# Refining a minibinder against a nucleoid-associated protein

The target, a nucleoid-associated protein from the Patescibacteria group (possibly one domain of it): MANPLKMLGNMGNMMKLQQQAQAVQKELEKEEFTVEQGRIKVIITGAQKVVTVQVDGTDVPELTAAINSAIQMSQQAAAAKLQEVSKQLGLG

The starting design, a 71-residue minibinder: SRRYRLSRRLRRRVRRLKRRMLRQYRIIQRDLAEIEADGDPDDAELARQAREDIREAARQLGKLANILAAN

Modelled complex:
């Protein structure tokens, strides 16, 4: 017989971990890193958000937007993969 | 290739949180599967809430995994 009170307690534990993860992610957003390779300069946060991409000192905002979209797609794919694996295990 | 680097403290904390969240995620998935298999209508709202929480947890886990892979 399923135990909904146990699941509710475990959901509360997850909520606390998510709050800690959100706090760490906000701390990571405050850190910026500069990478320069040849004519290219990239500034990115610790939370994997590209702030600026420059070529020969000139901002290329279209490139910044495209890279951030690709990063978001990668994160969504990882989430979908996790749900796919978990659903397979749940079929038991 | 050149990659940015987080402090060891932040990277270790992210790794620990990801590991603990993944463990809790799997426990909730198992609990939810049992509740859904029983099909008790009194648990339907709880099951819906758990599915929403699991989707959000998976999204956050994806973000943490990508941060660790980049560092």
């Amino acid at each position: 017989m399923a135990n909904p009170l146990k699941m509710l307690g475990n959901m509360g534990n997850m909520m606390k971990l998510q709050q800690q993860a959100q706090a760490v992610q906000k701390e990571l957003e405050k850190e910026e890193f500069t990478v320069e390779q040849g004519r290219i300069k990239v500034i990115i946060t610790g939370a994997q958000k590209v702030v600026t991409v420059q070529v020969d000192g000139t901002d290329v905002p279209e490139l910044t937007a495209a890279i951030n979209s690709a990063i978001q797609m990668s994160q969504q794919a990882a989430a979908a993969k996790l749900q796919e694996v978990s659903k397979q295990l749940g079929l038991g | 290739s050149r990659r940015y680097r987080l402090s060891r403290r932040l990277r270790r904390r992210v790794r620990r949180l990801k590991r603990r969240m993944l463990r809790q995620y799997r426990i909730i998935q198992r609990d939810l599967a049992e509740i859904e298999a029983d099909g008790d209508p009194d648990d339907a709202e709880l099951a819906r809430q758990a599915r929403e929480d699991i989707r959000e947890a998976a999204r956050q886990l994806g973000k943490l995994a990508n941060i660790l892979a980049a560092n």

The site was largely helical, with a methionine-rich stretch from target Met7 to Met15, a face around target Val24 and Leu28, and a later segment including target Ala79 and Leu82. The binder met it with an opening loop and two helices. All structures and binding outcomes here were computed, not measured. Residues belong to the binder unless assigned to the target.

## Round 1

With Asp31Leu and Ile54Val, predicted association was strongly disfavored relative to the starting design. In the first helix, Asp31 had hydrogen-bonded to target Asn10, which leucine's side chain cannot do; in the second, Ile54 had only grazed target Gln83. The variant could not be placed reliably, leaving the cause uncertain.

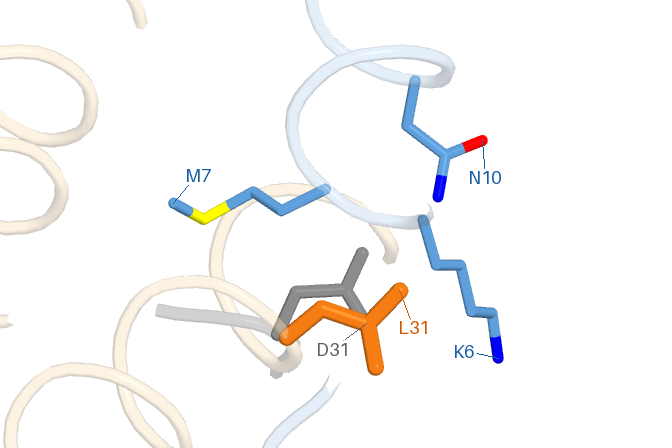
Asp31Leu overlaid on the starting pose near target Met7 and Asn10, with the old side chain gray, the new one orange and target residues blue. The close-ups each come from a single predicted structure, whose polar contacts are dashed; the text goes by what most predictions agree on, which may be fewer bonds.

## Round 2

Under Ile35Ala, Ala47Ile and Glu56Ser, the modelled interface became neither stronger nor weaker. Alanine gave up most of Ile35's packing on target Ala2, Pro4 and Met7, while Ser56 gained a hydrogen bond to target Gln18, perhaps compensating. Neither residue at 47 steadily touched the target.

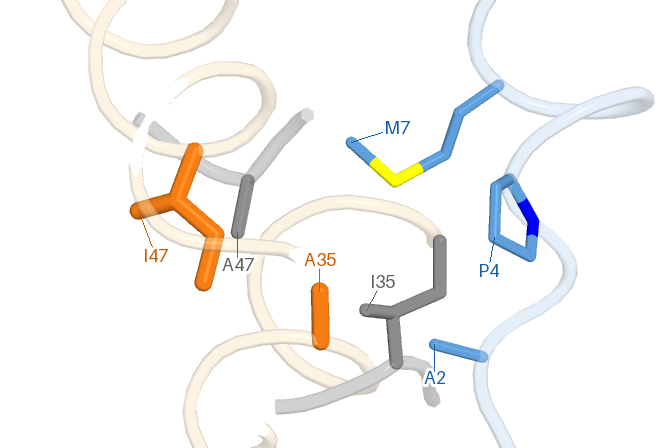
Ile35Ala and Ala47Ile, with target Ala2, Pro4 and Met7.

## Round 3

Introduced into the working design, still the starting sequence, Leu17Tyr, Gln60Thr and Ile67Ser produced a large loss in predicted binding. Leu17 had rested on target Gln20 and Val24, Gln60 had hydrogen-bonded to target Gln18, and Ile67 had packed against target Leu28 and Gln48. No dependable pose emerged, but small, polar serine plausibly could not supply isoleucine's hydrophobic contact.

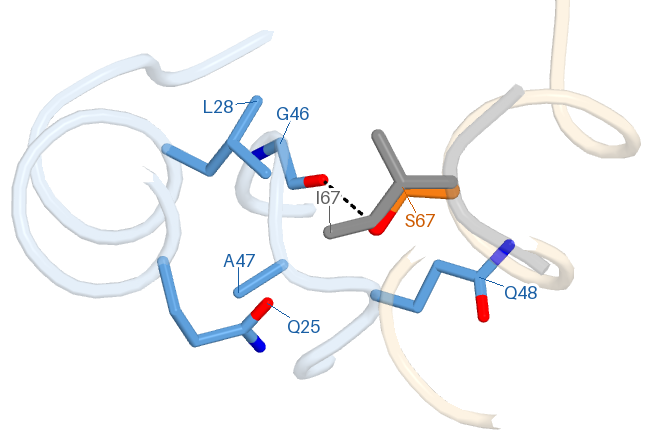
Ile67Ser near target Leu28, Ala47 and Gln48.

## Round 4

For the binder carrying Leu6Asn and Gln60Asn, predicted association was on par with the working design. The loop's Leu6 contact with target Leu28 disappeared, while the shorter amide at 60 still hydrogen-bonded to target Gln18. A new salt bridge between Arg11 and target Glu31 may have offset the lost packing.

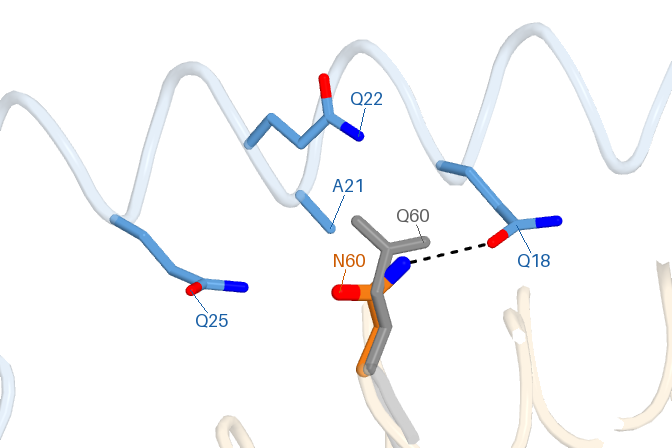
Gln60Asn near target Gln18, Ala21 and Gln22.

## Round 5

Under Asp38Glu, Arg59Gln and Gly62Ala, the modelled interface became stronger. Glu38 kept aspartate's hydrogen bond to the backbone of target Ala2. In the second helix, two glancing contacts became firm: Gln59 settled on target Ala79, and Ala62 on target Ala78 and Ala79. Alanine adds a methyl group and favors helices more than glycine does, which probably suited this surface, though no replacement was tested alone. All three were carried forward.

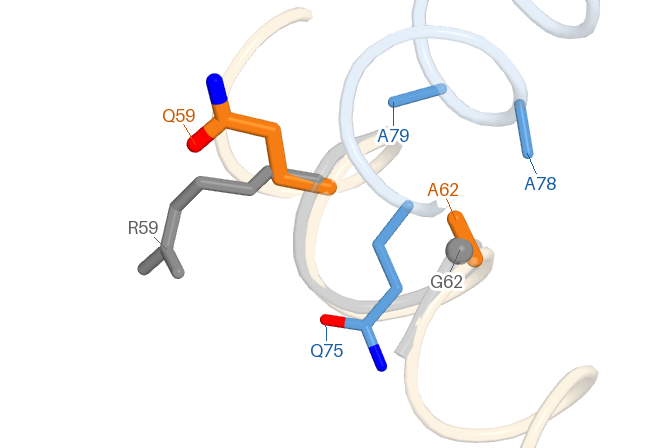
Gly62Ala and Arg59Gln near target Gln75, Ala78 and Ala79.

## Round 6

Together, Gln29Asn, Arg55Tyr and Ala58Tyr produced a loss in predicted binding. Asn29 stayed against target Ser86, but Tyr55 only brushed target Gln83, where arginine had packed. Position 58 kept target Gln83 while trading target Ala79 for Leu82. The bulky rings may have shifted the binder, since contacts with distant target Ala2 and Pro4 also went.

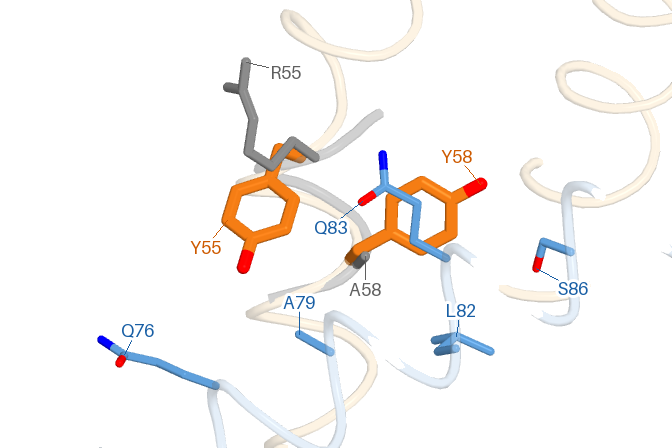
Ala58Tyr and Arg55Tyr near target Ala79, Leu82 and Gln83.

## Round 7

With Arg13Lys and Gln29Arg, both in the first helix, predicted association matched that of the working design. Lysine preserved the positive charge, the salt bridge to target Glu27 and the packing on target Val24. Arg29 reached beyond target Ser86 to Gly92 without evident benefit.

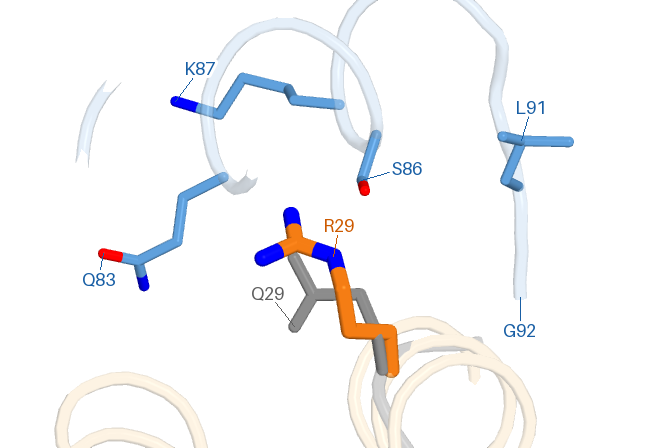
Gln29Arg near target Ser86, Leu91 and Gly92.

## Round 8

Under Met21Phe and Leu64Thr, the modelled interface became far weaker, with no trustworthy pose. Flexible Met21 had nestled against target Met14 and Leu17, where a rigid ring might fit poorly. Leu64 had only skimmed target Ala21 and Gln25, but threonine, which is less suited to helices, could have disturbed the binder itself.

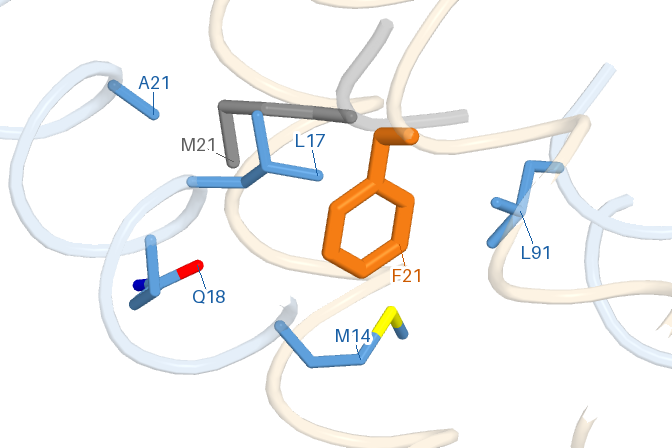
Met21Phe near target Met14, Leu17 and Gln18.

## Round 9

Introduced into the working design, Leu6Pro, Met21Phe and Glu38Gln produced a large loss in predicted binding. Phe21 kept target Met14 but lost target Leu17. Pro6 gave up leucine's packing on target Leu28 and Phe33, and Gln38 lost the hydrogen bond to target Ala2. Met21Phe, shared with the previous round, was a suspect but was never isolated.

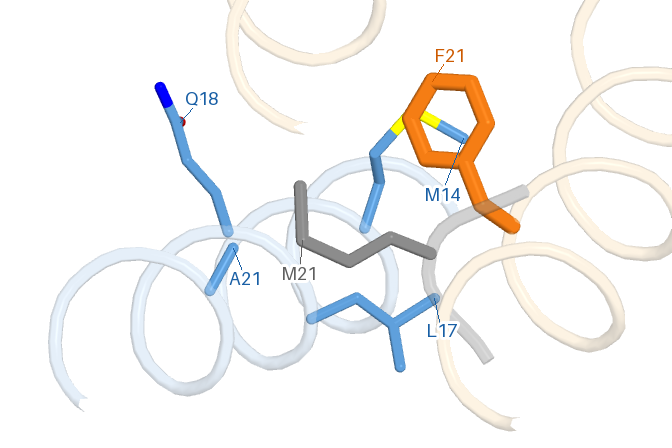
Met21Phe with target Met14, Leu17 and Ala21.

## Round 10

For the binder carrying Leu32Arg and Lys63Asn, predicted association was level with the working design. Position 32 exchanged hydrophobic packing on target Met7 for a hydrogen bond to the backbone of target Gly92, apparently an even trade. Position 63 remained peripheral, just reaching target Gln75.

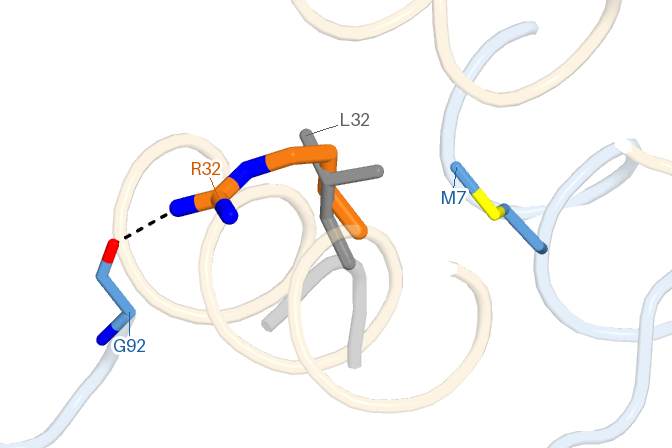
Leu32Arg with target Met7 and Gly92.

## Round 11

Under Leu61Asn, Leu64Ile and Ile67Trp, all in the second helix, the modelled interface weakened sharply and no reliable pose remained. Polar asparagine was probably a poor substitute for Leu61 against target Leu82, and tryptophan may have been too large for Ile67's place by target Leu28 and Ala47. Lightly contacting Leu64 again became a beta-branched residue, so its role stayed unresolved.

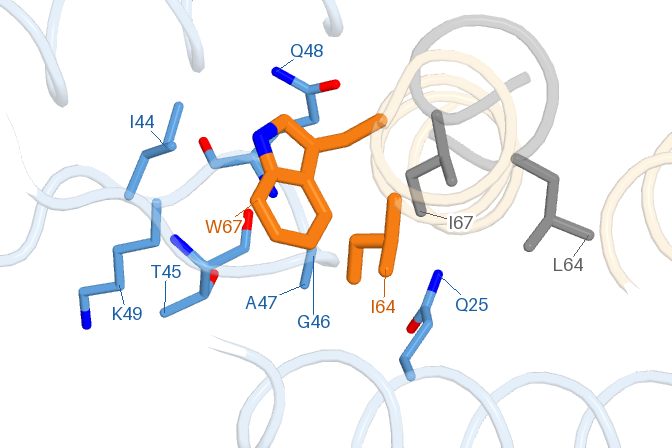
Ile67Trp and Leu64Ile overlaid on the working design's pose near target Gln25, Ala47 and Gln48.

## Round 12

Together, Arg20Leu, Ile28Leu and Glu56Ser produced no net change in predicted binding. Leu20 packed on target Leu17 as arginine had, suggesting that contact needed no charge. Leu28 kept target Asn10 and Met11 but lost Met7 and Met14, while Ser56 again hydrogen-bonded to target Gln18.

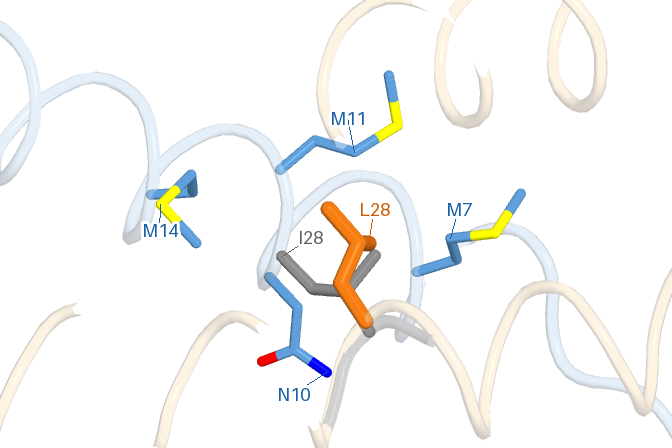
Ile28Leu near target Met7, Asn10, Met11 and Met14.

## Round 13

With Arg26Leu and Asp53Ile, predicted association was favored over the working design. In the second helix, Asp53 had held a charged group against target Met11. Ile53 packed on target Met11, Met14 and Met15, and its backbone hydrogen-bonded to target Gln18. A hydrophobic side chain among methionines was the likeliest explanation, although Leu26, newly brushing target Ser86 and Leu91, may have contributed. Both replacements joined the working design.

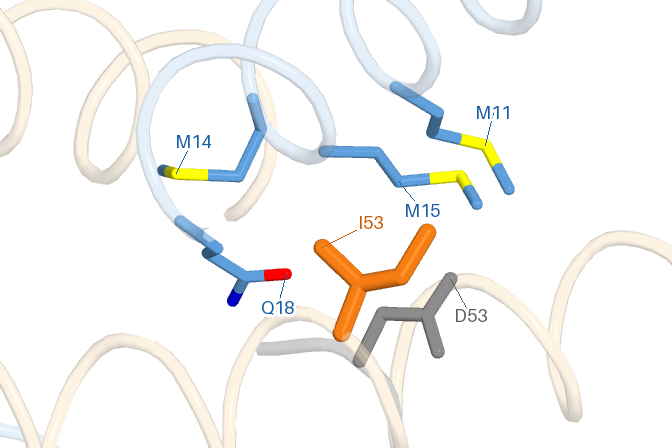
Asp53Ile near target Met11, Met14, Met15 and Gln18.

## Round 14

Under Gln29Arg, Leu32Val and Lys63Arg, modelled interface strength stayed about the same. Arg29 added hydrogen bonds to the backbone of target Gln83, Leu91 and Gly92, Val32 tightened a faint contact with target Met7, and position 63 stayed marginal. Ile54 and Ile67 lost some packing, possibly cancelling these gains.

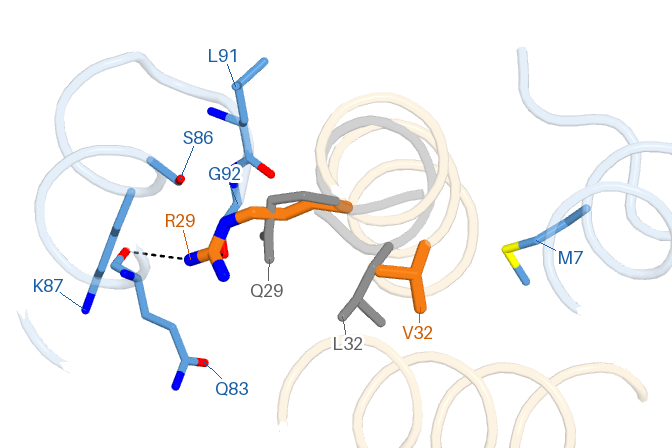
Gln29Arg and Leu32Val with target Met7, Gln83, Leu91 and Gly92.

## Round 15

Introduced into the working design, Glu38Tyr and Gln49Leu left predicted binding essentially unchanged. Glu38 no longer had a steady contact, whereas tyrosine reached target Met1. Leu49, like glutamine, only grazed target Met11, probably too lightly for hydrophobicity to help.

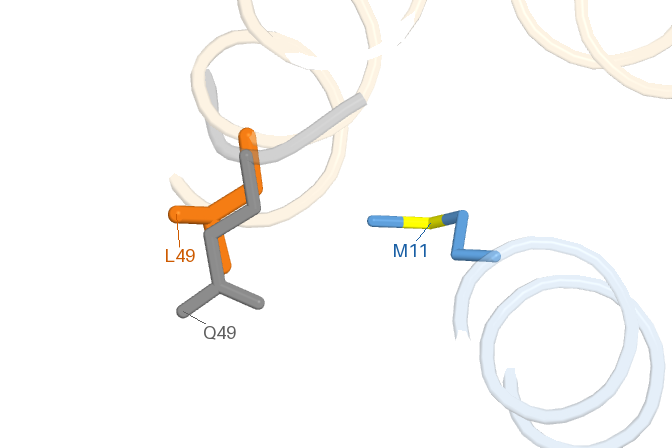
Gln49Leu beside target Met11.

## Round 16

For the binder carrying Arg3Glu, Arg13Lys and Ile28Leu, predicted association was on par with the working design. The charge reversal at 3 lay in the loop, in only faint contact with target Phe33. Lys13 again kept the salt bridge to target Glu27, and Leu28 again held target Asn10 and Met11 while losing Met14.

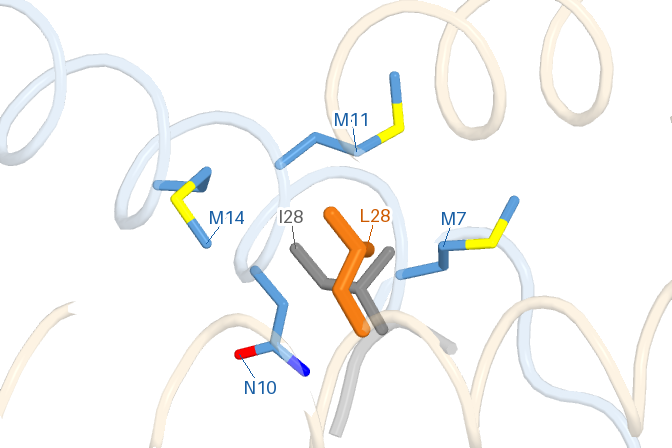
Ile28Leu with target Asn10, Met11 and Met14.

## Round 17

Under Ile35Ala and Ala62Ser, the modelled interface became neither stronger nor weaker. Position 35 moved from target Ala2 and Met7 to Met1. Ser62 lost target Ala78 but kept Ala79 and hydrogen-bonded to the backbone of target Gln75, suggesting that either small side chain could serve.

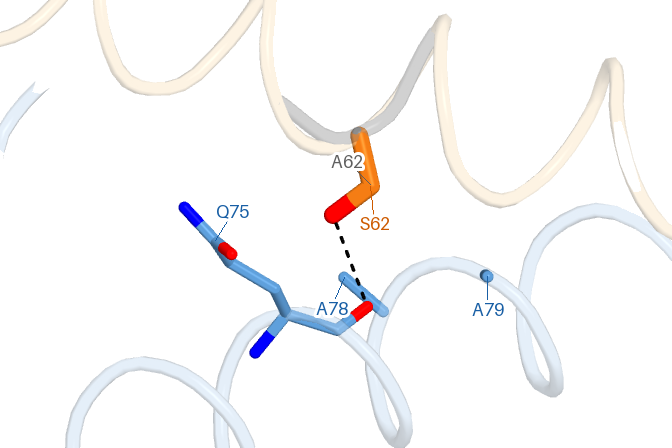
Ala62Ser near target Gln75, Ala78 and Ala79.

## Round 18

Together, Arg3Leu, Asp31Ala and Ala57Arg produced a large loss in predicted binding, and the complex could not be modelled with confidence. Arg3 had been marginal, while Asp31 had lain against target Ala2 and Met7. Ala57 had packed on target Met14, where a long, charged arginine might clash. Removing Asp31, as in round 1, was another possible cause.

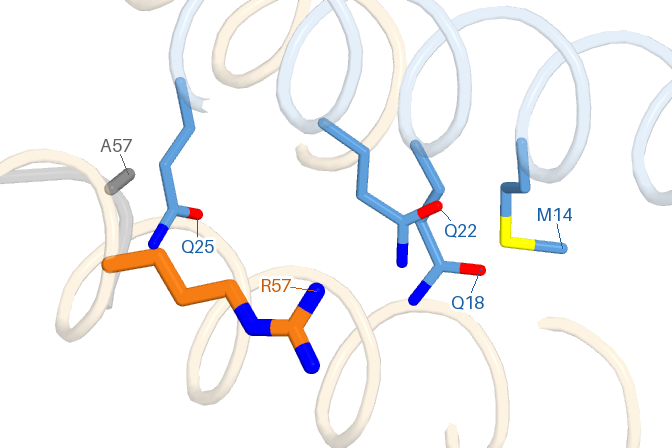
Ala57Arg near target Met14, Gln18 and Gln22.

## Round 19

With Leu17Met and Glu34Val, predicted association was comparable to that of the working design. Methionine, similarly hydrophobic, kept target Leu17, Gln20 and Ala21 but lost Val24. Val34 gave up a hydrogen bond to the backbone of target Ala2, with little apparent cost.

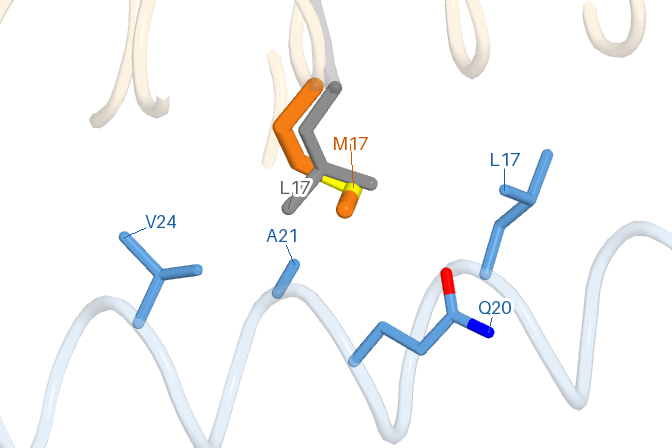
Leu17Met near target Leu17, Gln20, Ala21 and Val24.

## The final design and the target's preferences

The best design overall came from round 13. It carried Arg26Leu, Asp38Glu, Asp53Ile, Arg59Gln and Gly62Ala, and was predicted to bind better than the start, with a confidently modelled interface.

Its sequence: SRRYRLSRRLRRRVRRLKRRMLRQYLIIQRDLAEIEAEGDPDDAELARQAREIIREAAQQLAKLANILAAN

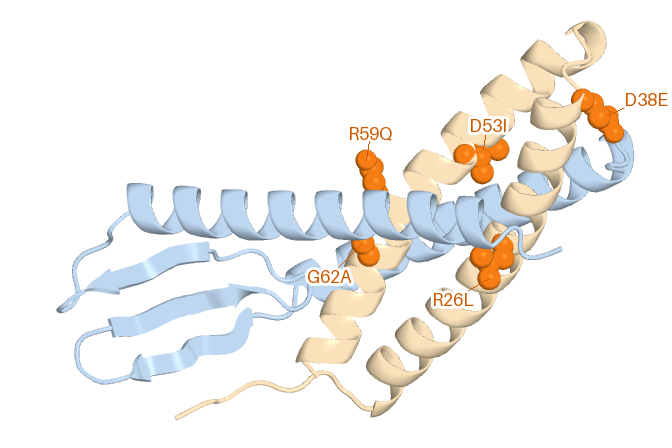
The final complex, with the target pale blue, the binder pale orange and side chains differing from the start as orange spheres.

The predictions favored aliphatic or flexible hydrophobic side chains against the target's methionine-rich stretch: Met21, isoleucine or leucine at 28, Leu46 and Ile53. Leucine or methionine at 17, Leu61 and Ile67 covered neighboring hydrophobic patches. Small residues suited close approaches, with alanine at 57 and 58 and alanine or serine at 62. Polar partners completed the interface: arginine or lysine at 13 for target Glu27, Gln24 for target Asn10, and an amide at 60 for target Gln18.

Because replacements came in groups, the warnings are tentative. The predictions disfavored variants with aromatic rings at 17, 21, 55, 58 or 67, proline at 6, arginine at 57, polar residues at 61 or 67, or the loss of Asp31 or Leu64. Extra hydrogen bonds at the rim, from positions 29, 32 or 56, brought no net predicted gain.